The target is the biotin carboxyl carrier protein of acetyl-CoA carboxylase from Bdellovibrionota, possibly just one domain of it. The site combines strands and loops, with hydrophobic side chains, a stretch of serines and prolines, several glutamates and a lysine.

Target sequence: MDFEKLKEFISIAKDAGASALEYESGKEKFAVEFPTASSHVAPVMAAPVAHAPVAAAAAPKAKAASGLIEVTSPFVGTFYASPSPDSPIYAKVGDRVSPGKVLCIVEAMKIMNEIESEVSGEIVELCVENETYVEFGQVLFRIKP

The starting design is a helical minibinder of 94 residues: GEERRALRLLRRLEAADISPEEADEFAAIAKRIIEELATPQQKRQFGMQLGWLAYAYRRYRSEKDPGKRRRLRRRLHRLASDFYDNFAAFLAAQ

Backbone model:
């Protein structure tokens, strides 16, 4: 396959809003993911295959019937309430938060991932304890908008 | 040099076969190298990782209950192993 044609094909798919592209020709297979977030900035070009989706996270779920917004984990990993054991916790019950406010860390795949609020509101519940394992989609916080 | 010593000390930390003084030496060497060579993003990542690793070591060292101590040792091993992989890759890229 001509590398220049492959580059053009990828560019067209990206311009059309594709989040991923897969190509298979005979015995060769290529997969490309387009990054959507900056929190996973580690260099990955050493891999022989394009990196798998960099974020498998579900966005914070829509408001539940109770009127609260749930912030869920985008990764399987370890929850940390602070950047270090000697630091104050990022967010506690009663805190008002705004978009971009770091709420916690979920350590996954050896990377410390800062989980930010996407909404404004008051934290009414911390659903997990510090240094505990969390699953994909597990509720971490409940926020009253 | 200091890079090899830091990696050697980190392996001992991973094995929970390290004195508090040697663990402090490891932390000091690692912090110095990171401050000199790491990007701001890398400094933030390593800073968090080192903080939780040091805490895991302190908890392991202070715990007397055999069951809790065994769990803390496994946690220390995981954190040290992960840090070794990250730090070794960082050093290799310099």
């Amino acid at each position: 396959m001509d590398f220049e044609k492959l580059k053009e094909f990828i560019s067209i798919a990206k311009d059309a809003g594709a989040s991923a592209l897969e190509y298979e020709s005979g015995k060769e297979k290529f997969a490309v993911e387009f990054p959507t977030a900056s929190s996973h900035v580690a260099p990955v070009m050493a891999a022989p295959v394009a990196h798998a989706p960099v974020a498998a996270a579900a966005a914070p779920k829509a408001k539940a019937a109770s009127g609260l917004i749930e912030v869920t984990s985008p990764f399987v990993g370890t929850f940390y309430a602070s950047p270090s054991p000697d630091s104050p916790i990022y967010a506690k019950v009663g805190d008002r938060v705004s978009p971009g406010k770091v709420l916690c860390i979920v350590e996954a795949m050896k990377i410390m991932n800062e989980i930010e609020s996407e909404v404004s509101g008051e934290i009414v519940e911390l659903c997990v304890e510090n240094e505990t394992y969390v699953e994909f989609g597990q509720v971490l916080f409940r926020i009253k908008p | 040099g200091e890079e090899r010593r830091a990696l050697r000390l980190l392996r001992r930390l991973e094995a929970a076969d390290i004195s508090p003084e040697e663990a402090d030496e490891f932390a000091a060497i690692a912090k110095r190298i990171i401050e000199e060579l790491a990007t701001p993003q890398q400094k933030r990542q390593f800073g968090m990782q080192l903080g939780w690793l040091a805490y895991a070591y302190r908890r392991y060292r202070s715990e007397k209950d055999p069951g809790k101590r065994r769990r803390l040792r496994r946690r220390l091993h995981r954190l040290a192993s992960d840090f070794y992989d990250n730090f070794a890759a960082f050093l290799a890229a310099q």

The binder's third helix lies against target Met112 and the Pro83 to Pro85 loop, while its fourth meets target Glu107 and Lys110. Every swap is made in the binder. All structures here are models, and the binding outcomes are predicted from them rather than measured.

## Round 1: Gln45 and the fourth helix

Q: Binder Gln45 rests on target Met112 and hydrogen-bonds to its backbone, while Leu79 grazes target Tyr80. Asp82 sits against target Lys110 near Glu107, and Asp85 forms a salt bridge with that lysine. What does Gln45→Lys/Leu79→His/Asp82→Glu/Asp85→His do?

A: Predicted affinity is far lower, and no reliable pose emerges. Disrupting the hydrogen bond or salt bridge could be responsible. The starting design remains the running best.

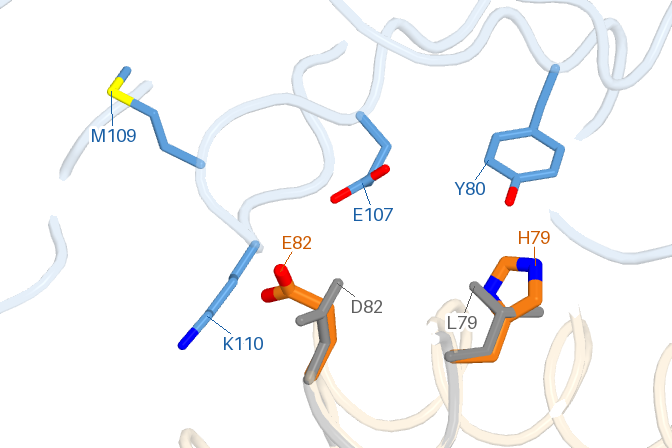
Asp82→Glu and Leu79→His on the earlier pose, with old side chains gray, new ones orange, and target Tyr80, Glu107 and Lys110 blue. The close-ups each come from a single predicted structure, whose polar contacts are dashed; only those that persist from model to model count as bonds in the text.

## Round 2: Tyrosine at 78

Q: Binder Arg78 hydrogen-bonds to target Thr78 and pairs with target Glu107. How does Arg78→Tyr fare?

A: The swap is computed to be unfavorable. Tyrosine finds no lasting contact, the binder shifts, and its Trp52 stops packing against target Pro83. A neutral ring probably cannot replace a long, positive side chain beside the glutamate.

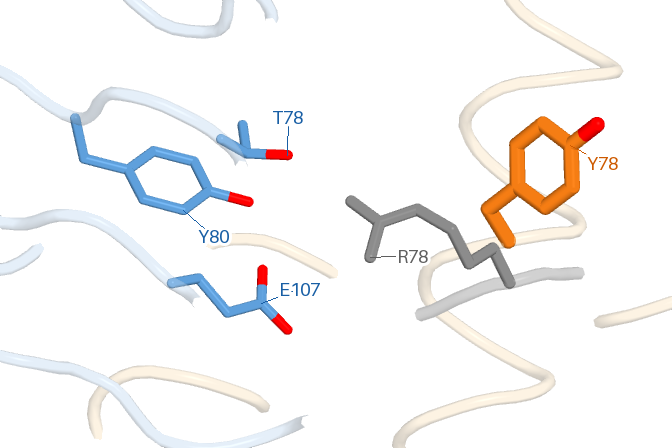
Arg78→Tyr beside target Thr78, Tyr80 and Glu107.

## Round 3: Near and far

Q: Binder Ala27 and Lys64 have no steady target partners, Gln45 holds target Met112, and Asp82 lies by target Glu107 and Lys110. What comes of Ala27→Glu/Gln45→Met/Lys64→Glu/Asp82→Asn?

A: This variant is much less likely to bind, by the model. In a shifted pose, Asn82 hydrogen-bonds to target Glu107 and still touches Lys110, while binder Trp52 gains a bond to the backbone of target Ser82. Met45, however, loses hold of the target, which may outweigh those gains.

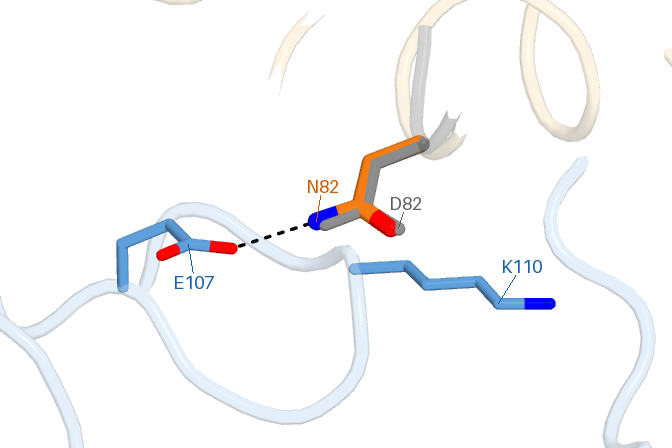
Asp82→Asn near target Glu107 and Lys110, with the old binder laid onto the new pose.

## Round 4: Phenylalanine at 48

Q: Binder Met48 nestles against target Pro83, Ile105 and Met112. Does Met48→Phe suit this hydrophobic patch?

A: Predicted affinity is lower. The ring keeps those partners and adds target Glu114, the pose moves, and binder Trp52 gains a hydrogen bond to the backbone of target Ser82. These contacts do not explain the decline.

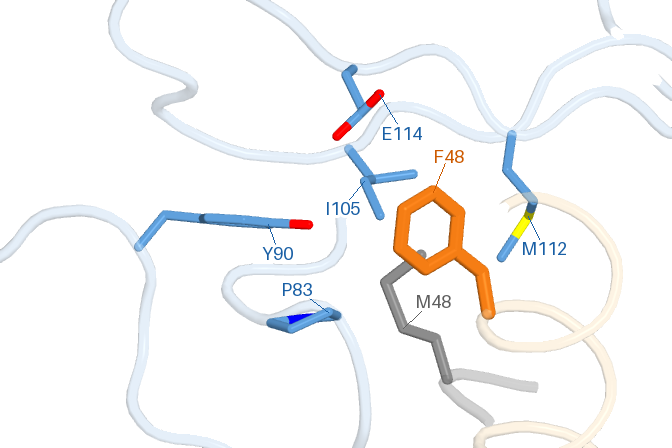
Met48→Phe among target Pro83, Ile105, Met112 and Glu114.

## Round 5: Phenylalanine at 45

Q: Binder Gln45 both touches target Met112 and bonds to its backbone. What happens with Gln45→Phe?

A: It is computed to be strongly unfavorable, leaving no dependable pose. Phenylalanine cannot make the amide's hydrogen bond, which suggests that this position needs polar bonding as well as packing.

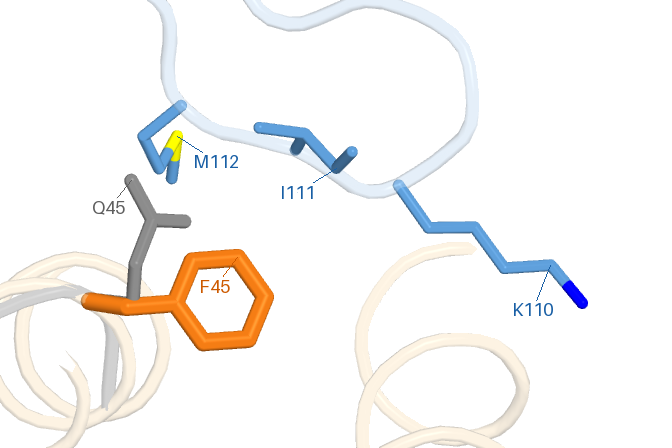
Gln45→Phe on the earlier pose, beside target Lys110, Ile111 and Met112.

## Round 6: Serine at 52

Q: Binder Trp52 lies across target Tyr80, Pro83, Ser84, Pro85 and Glu131, and hydrogen-bonds to the Pro83 backbone. What is the effect of Trp52→Ser?

A: By the model, the design is far less likely to bind, and its placement is uncertain. Serine is presumably too small to cover the surface that the indole ring spans.

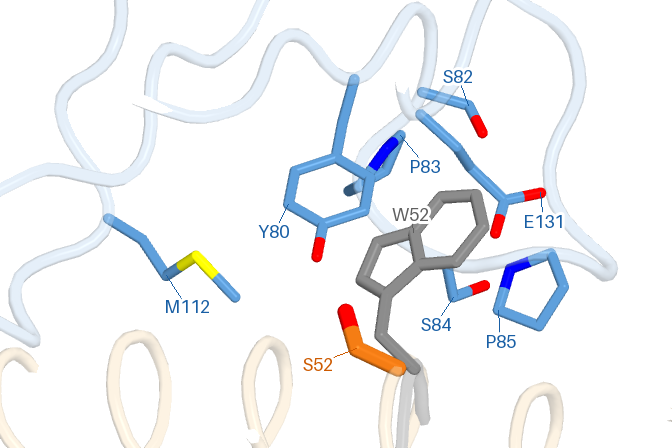
Trp52→Ser on the earlier pose, with target Tyr80, Pro83, Pro85 and Glu131.

## Round 7: Two arginines and more

Q: Binder Arg58 brushes target Pro85, and Arg75 bonds to target Tyr80 and Glu131. Asp82 touches target Lys110, whose backbone hydrogen-bonds with binder Asn86. How about Arg58→Phe/Arg75→Gln/Asp82→Gln/Asn86→Glu?

A: Predicted affinity is much lower, with no trustworthy complex to inspect. Lost polar contacts at binder positions 75 and 86 are plausible causes, though neither swap is tested alone.

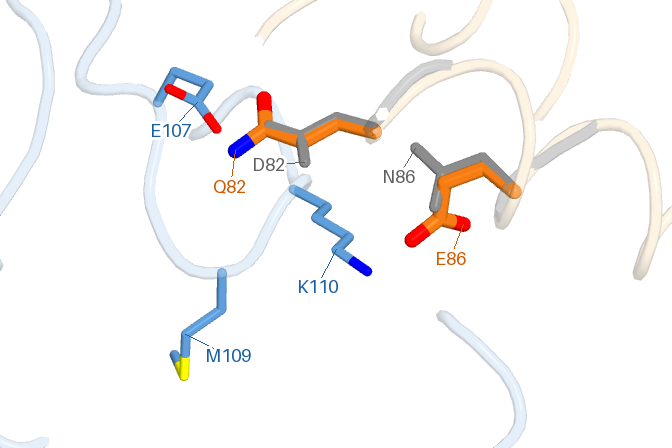
Asp82→Gln and Asn86→Glu on the earlier pose, near target Glu107, Met109 and Lys110.

## Round 8: Across both helices

Q: Binder Gln49 leans on target Met112 and Asp82 on target Lys110, while Gly51 and Leu79 only skim target Pro85 and Tyr80, respectively. What follows from Gln49→Arg/Gly51→Asn/Leu79→Ile/Asp82→Met?

A: The set is computed to be very unfavorable. Larger side chains at 49 and 51 might crowd the interface, but without a reliable pose the cause stays open.

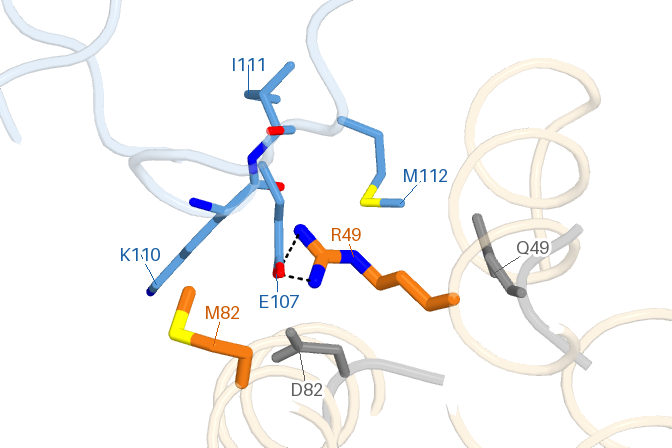
Gln49→Arg and Asp82→Met with target Glu107, Lys110 and Met112.

## Round 9: Rearranging charges

Q: Binder Met48 covers the patch around target Ile105, and Arg58 grazes target Pro85. Arg78 pairs with target Glu107, with binder Asp82 close by. What does Met48→Lys/Arg58→Asp/Arg78→Met/Asp82→Phe bring?

A: Binding is far less likely, by the model, and no convincing pose appears. Putting a charge on a hydrophobic patch while removing a salt bridge may be costly on both fronts.

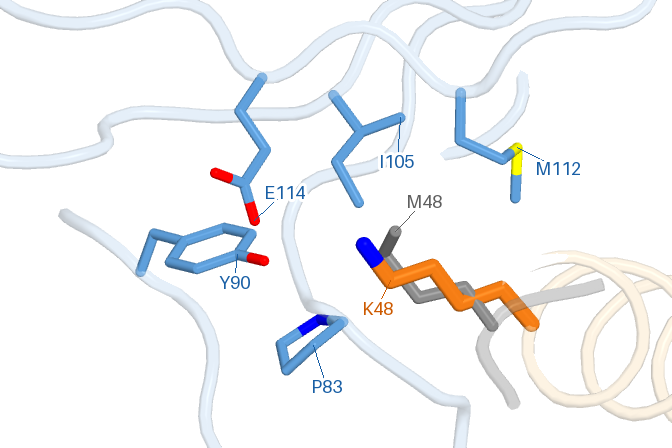
Met48→Lys among target Pro83, Ile105, Met112 and Glu114.

## Round 10: Along the third helix

Q: Binder Gln45 and Met48 meet target Met112, Trp52 covers the target's proline loop, and Arg59 forms a salt bridge with target Glu131. How does Gln45→Met/Met48→Tyr/Trp52→Ile/Arg59→Glu turn out?

A: Predicted affinity is sharply lower, and the binder cannot be placed with confidence. Likely contributors include the missing indole and a new negative charge facing target Glu131.

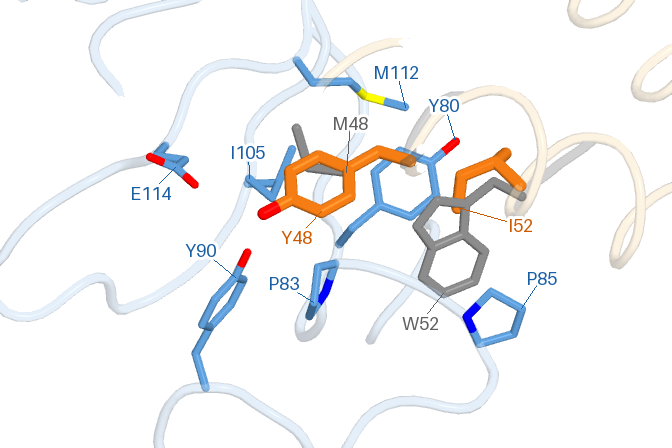
Trp52→Ile and Met48→Tyr on the earlier pose, with target Tyr80, Pro83, Ile105 and Met112.

## Round 11: Positions 45, 52, 82 and 85

Q: Binder Gln45 bonds to target Met112, Trp52 spans target Tyr80 and the adjoining loop, and Asp82 and Asp85 contact target Lys110. What about Gln45→Met/Trp52→Arg/Asp82→Asn/Asp85→Glu?

A: Together they are computed to be highly unfavorable, with no settled pose. Positions 45 and 52 have each proved sensitive alone, so they may mask whatever the other swaps do.

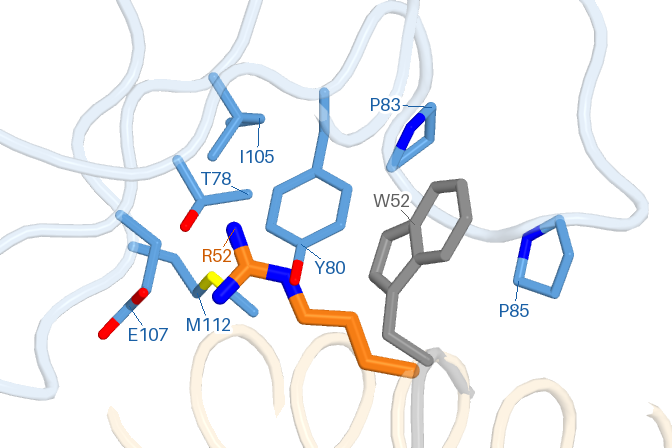
Trp52→Arg on the earlier pose, near target Tyr80, Pro83, Pro85 and Glu107.

## Round 12: Asparagine at 82

Q: Binder Asp82 rests against target Lys110, close to the negative charge of target Glu107. What does Asp82→Asn do by itself?

A: Predicted affinity is higher, and this becomes the running best. Asn82 stays against the lysine, although the pose shifts and binder Arg75 loses its hydrogen bond to target Tyr80. The amide probably relieves repulsion from Glu107 while preserving shape. Earlier neutral replacements here, asparagine included, all came with other swaps that could have hidden such a benefit.

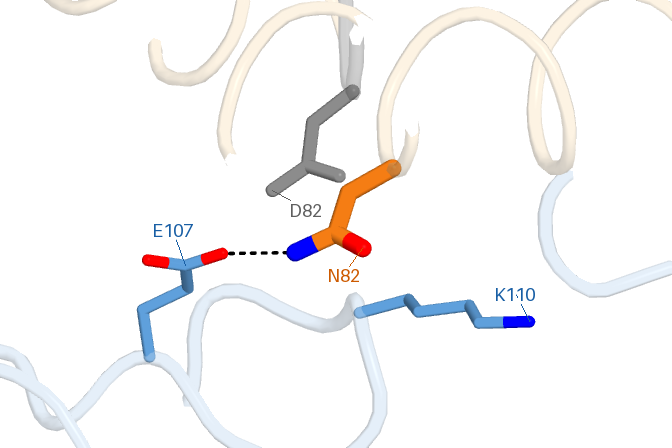
Asp82→Asn beside target Glu107 and Lys110.

## Round 13: Positions 41, 46, 78 and 82

Q: Binder Gln41 and Phe46 make no sustained target contact, Arg78 bonds to target Thr78 and Glu107, and the newly kept Asn82 touches target Lys110. Where does Gln41→Glu/Phe46→Ile/Arg78→Gln/Asn82→Ser lead?

A: By the model, the variant is much less likely to bind than the running best, and its pose is unresolved. Losing the Arg78 salt bridge is a reasonable suspect, consistent with round 2.

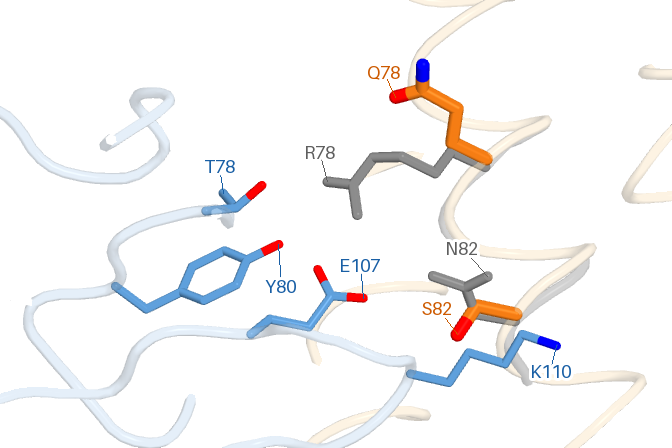
Arg78→Gln and Asn82→Ser on the earlier pose, with target Thr78, Glu107 and Lys110.

## Round 14: Three aromatics and an amide

Q: In the running best, Gln45 contacts target Pro53 and Met112, while Phe46 has no steady target partner. Trp52 bonds to the backbone of target Ser82 and Pro83, and Tyr55 lies against target Pro85 and Glu131. How does Gln45→Met/Phe46→Leu/Trp52→Tyr/Tyr55→Phe compare?

A: Predicted affinity is far lower, with no credible pose. Even an aromatic replacement may miss tryptophan's backbone bonds, though losing Gln45 could also account for the result.

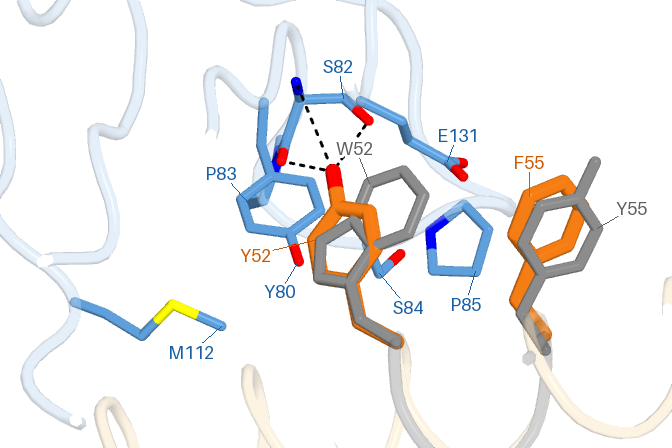
Trp52→Tyr and Tyr55→Phe near target Ser82, Pro83, Pro85 and Glu131.

## Round 15: Isoleucine at 52

Q: Binder Trp52 provides both packing and hydrogen bonding along the target's Ser82 to Pro85 loop. What does Trp52→Ile do alone?

A: This swap is computed to be strongly unfavorable, and no clear binding position emerges. Hydrophobic character seems insufficient, since isoleucine lacks both the broad, flat ring and its hydrogen-bond donor.

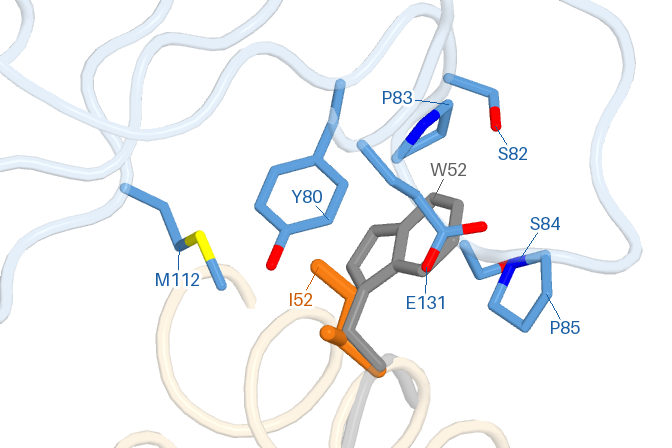
Trp52→Ile on the earlier pose, with target Tyr80, Ser82, Pro83 and Pro85.

## Round 16: Around the tryptophan

Q: Binder Met48 sits on target Pro83, Ile105 and Met112, and Gly51 skims target Pro85. Tyr55 meets target Pro85 and Glu131, and Arg75 pairs with that glutamate. What results from Met48→Phe/Gly51→Ser/Tyr55→His/Arg75→Lys?

A: The design is more likely to bind, by the model, and all four swaps join the running best. Phe48 keeps the patch and reaches target Glu114, Ser51 touches target Ser84, and His55 hydrogen-bonds to target Glu131 while staying on Pro85. Lys75 only brushes that glutamate, and binder Trp52 loses its packing against target Pro83.

The new contacts may outweigh the lost salt bridge, but no single swap can take the credit. Phe48 was computed to be unfavorable alone, so it either depends on its surroundings or is carried by the other swaps.

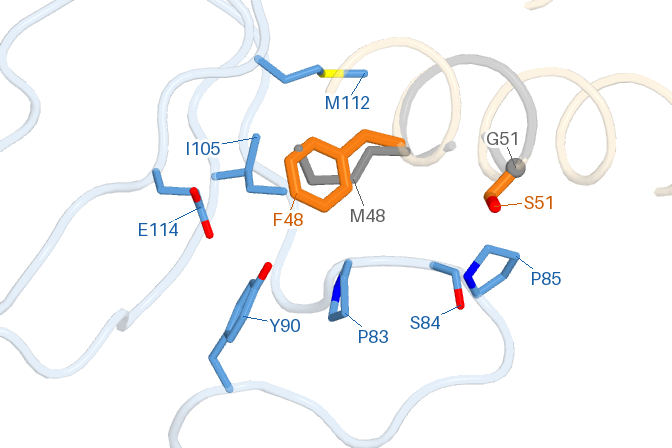
Met48→Phe and Gly51→Ser with target Pro83, Ser84, Ile105, Met112 and Glu114.

## Round 17: Lysine at 58

Q: Binder Arg58 makes only glancing contact with target Pro85. Does Arg58→Lys matter?

A: Predicted affinity is essentially unchanged, so the running best keeps arginine. Lys58 has no steady target contact, suggesting a peripheral position where either positive side chain serves.

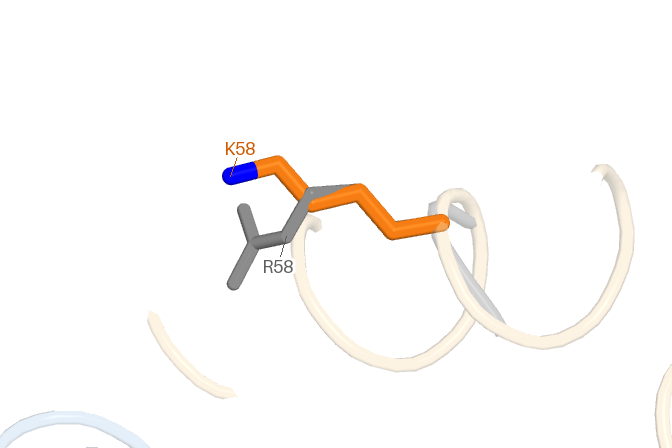
Arg58→Lys, with the old binder laid onto the new pose.

## What the target wants

The best design overall comes from round 16 and carries Met48→Phe/Gly51→Ser/Tyr55→His/Arg75→Lys/Asp82→Asn. Its predicted affinity is far higher than the starting design's, and its interface is modeled with confidence.

Final sequence: GEERRALRLLRRLEAADISPEEADEFAAIAKRIIEELATPQQKRQFGFQLSWLAHAYRRYRSEKDPGKRRRLRRKLHRLASNFYDNFAAFLAAQ

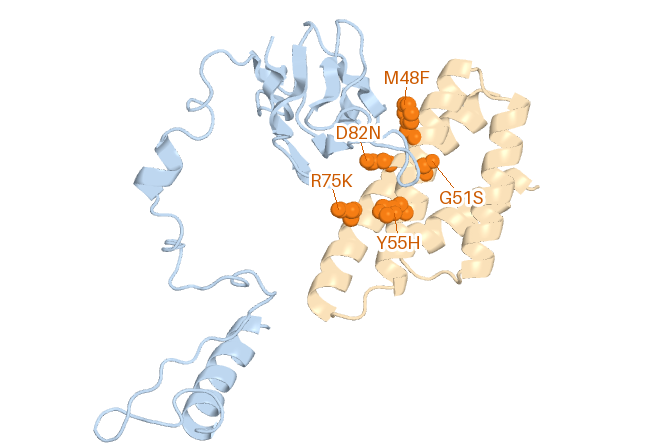
The final complex, with the target pale blue, the binder pale orange and side chains that differ from the start as orange spheres.

The predictions favor keeping three binder residues that single swaps show to be sensitive. Trp52 supplies a broad ring that covers the target's proline loop and bonds to its backbone. Gln45 offers an amide to the backbone of target Met112, and Arg78 brings a positive charge to target Glu107. Nearby, at binder position 82, they favor neutral asparagine over aspartate, and in the final model it hydrogen-bonds to that same glutamate.

Binder Phe48 on the hydrophobic patch, small Ser51, hydrogen-bonding His55 and Lys75 are favored only as a group. Binder Arg44, Arg59 and Asp85 form salt bridges with target Glu114, Glu131 and Lys110, respectively. Binder Gln49 rests on target Met112, and Asn86 bonds to the backbone of target Lys110. None of these supporting residues is tested alone.

The predictions argue against shrinking the tryptophan, trading the polar anchors for aromatic rings, or leaving an acid beside target Glu107.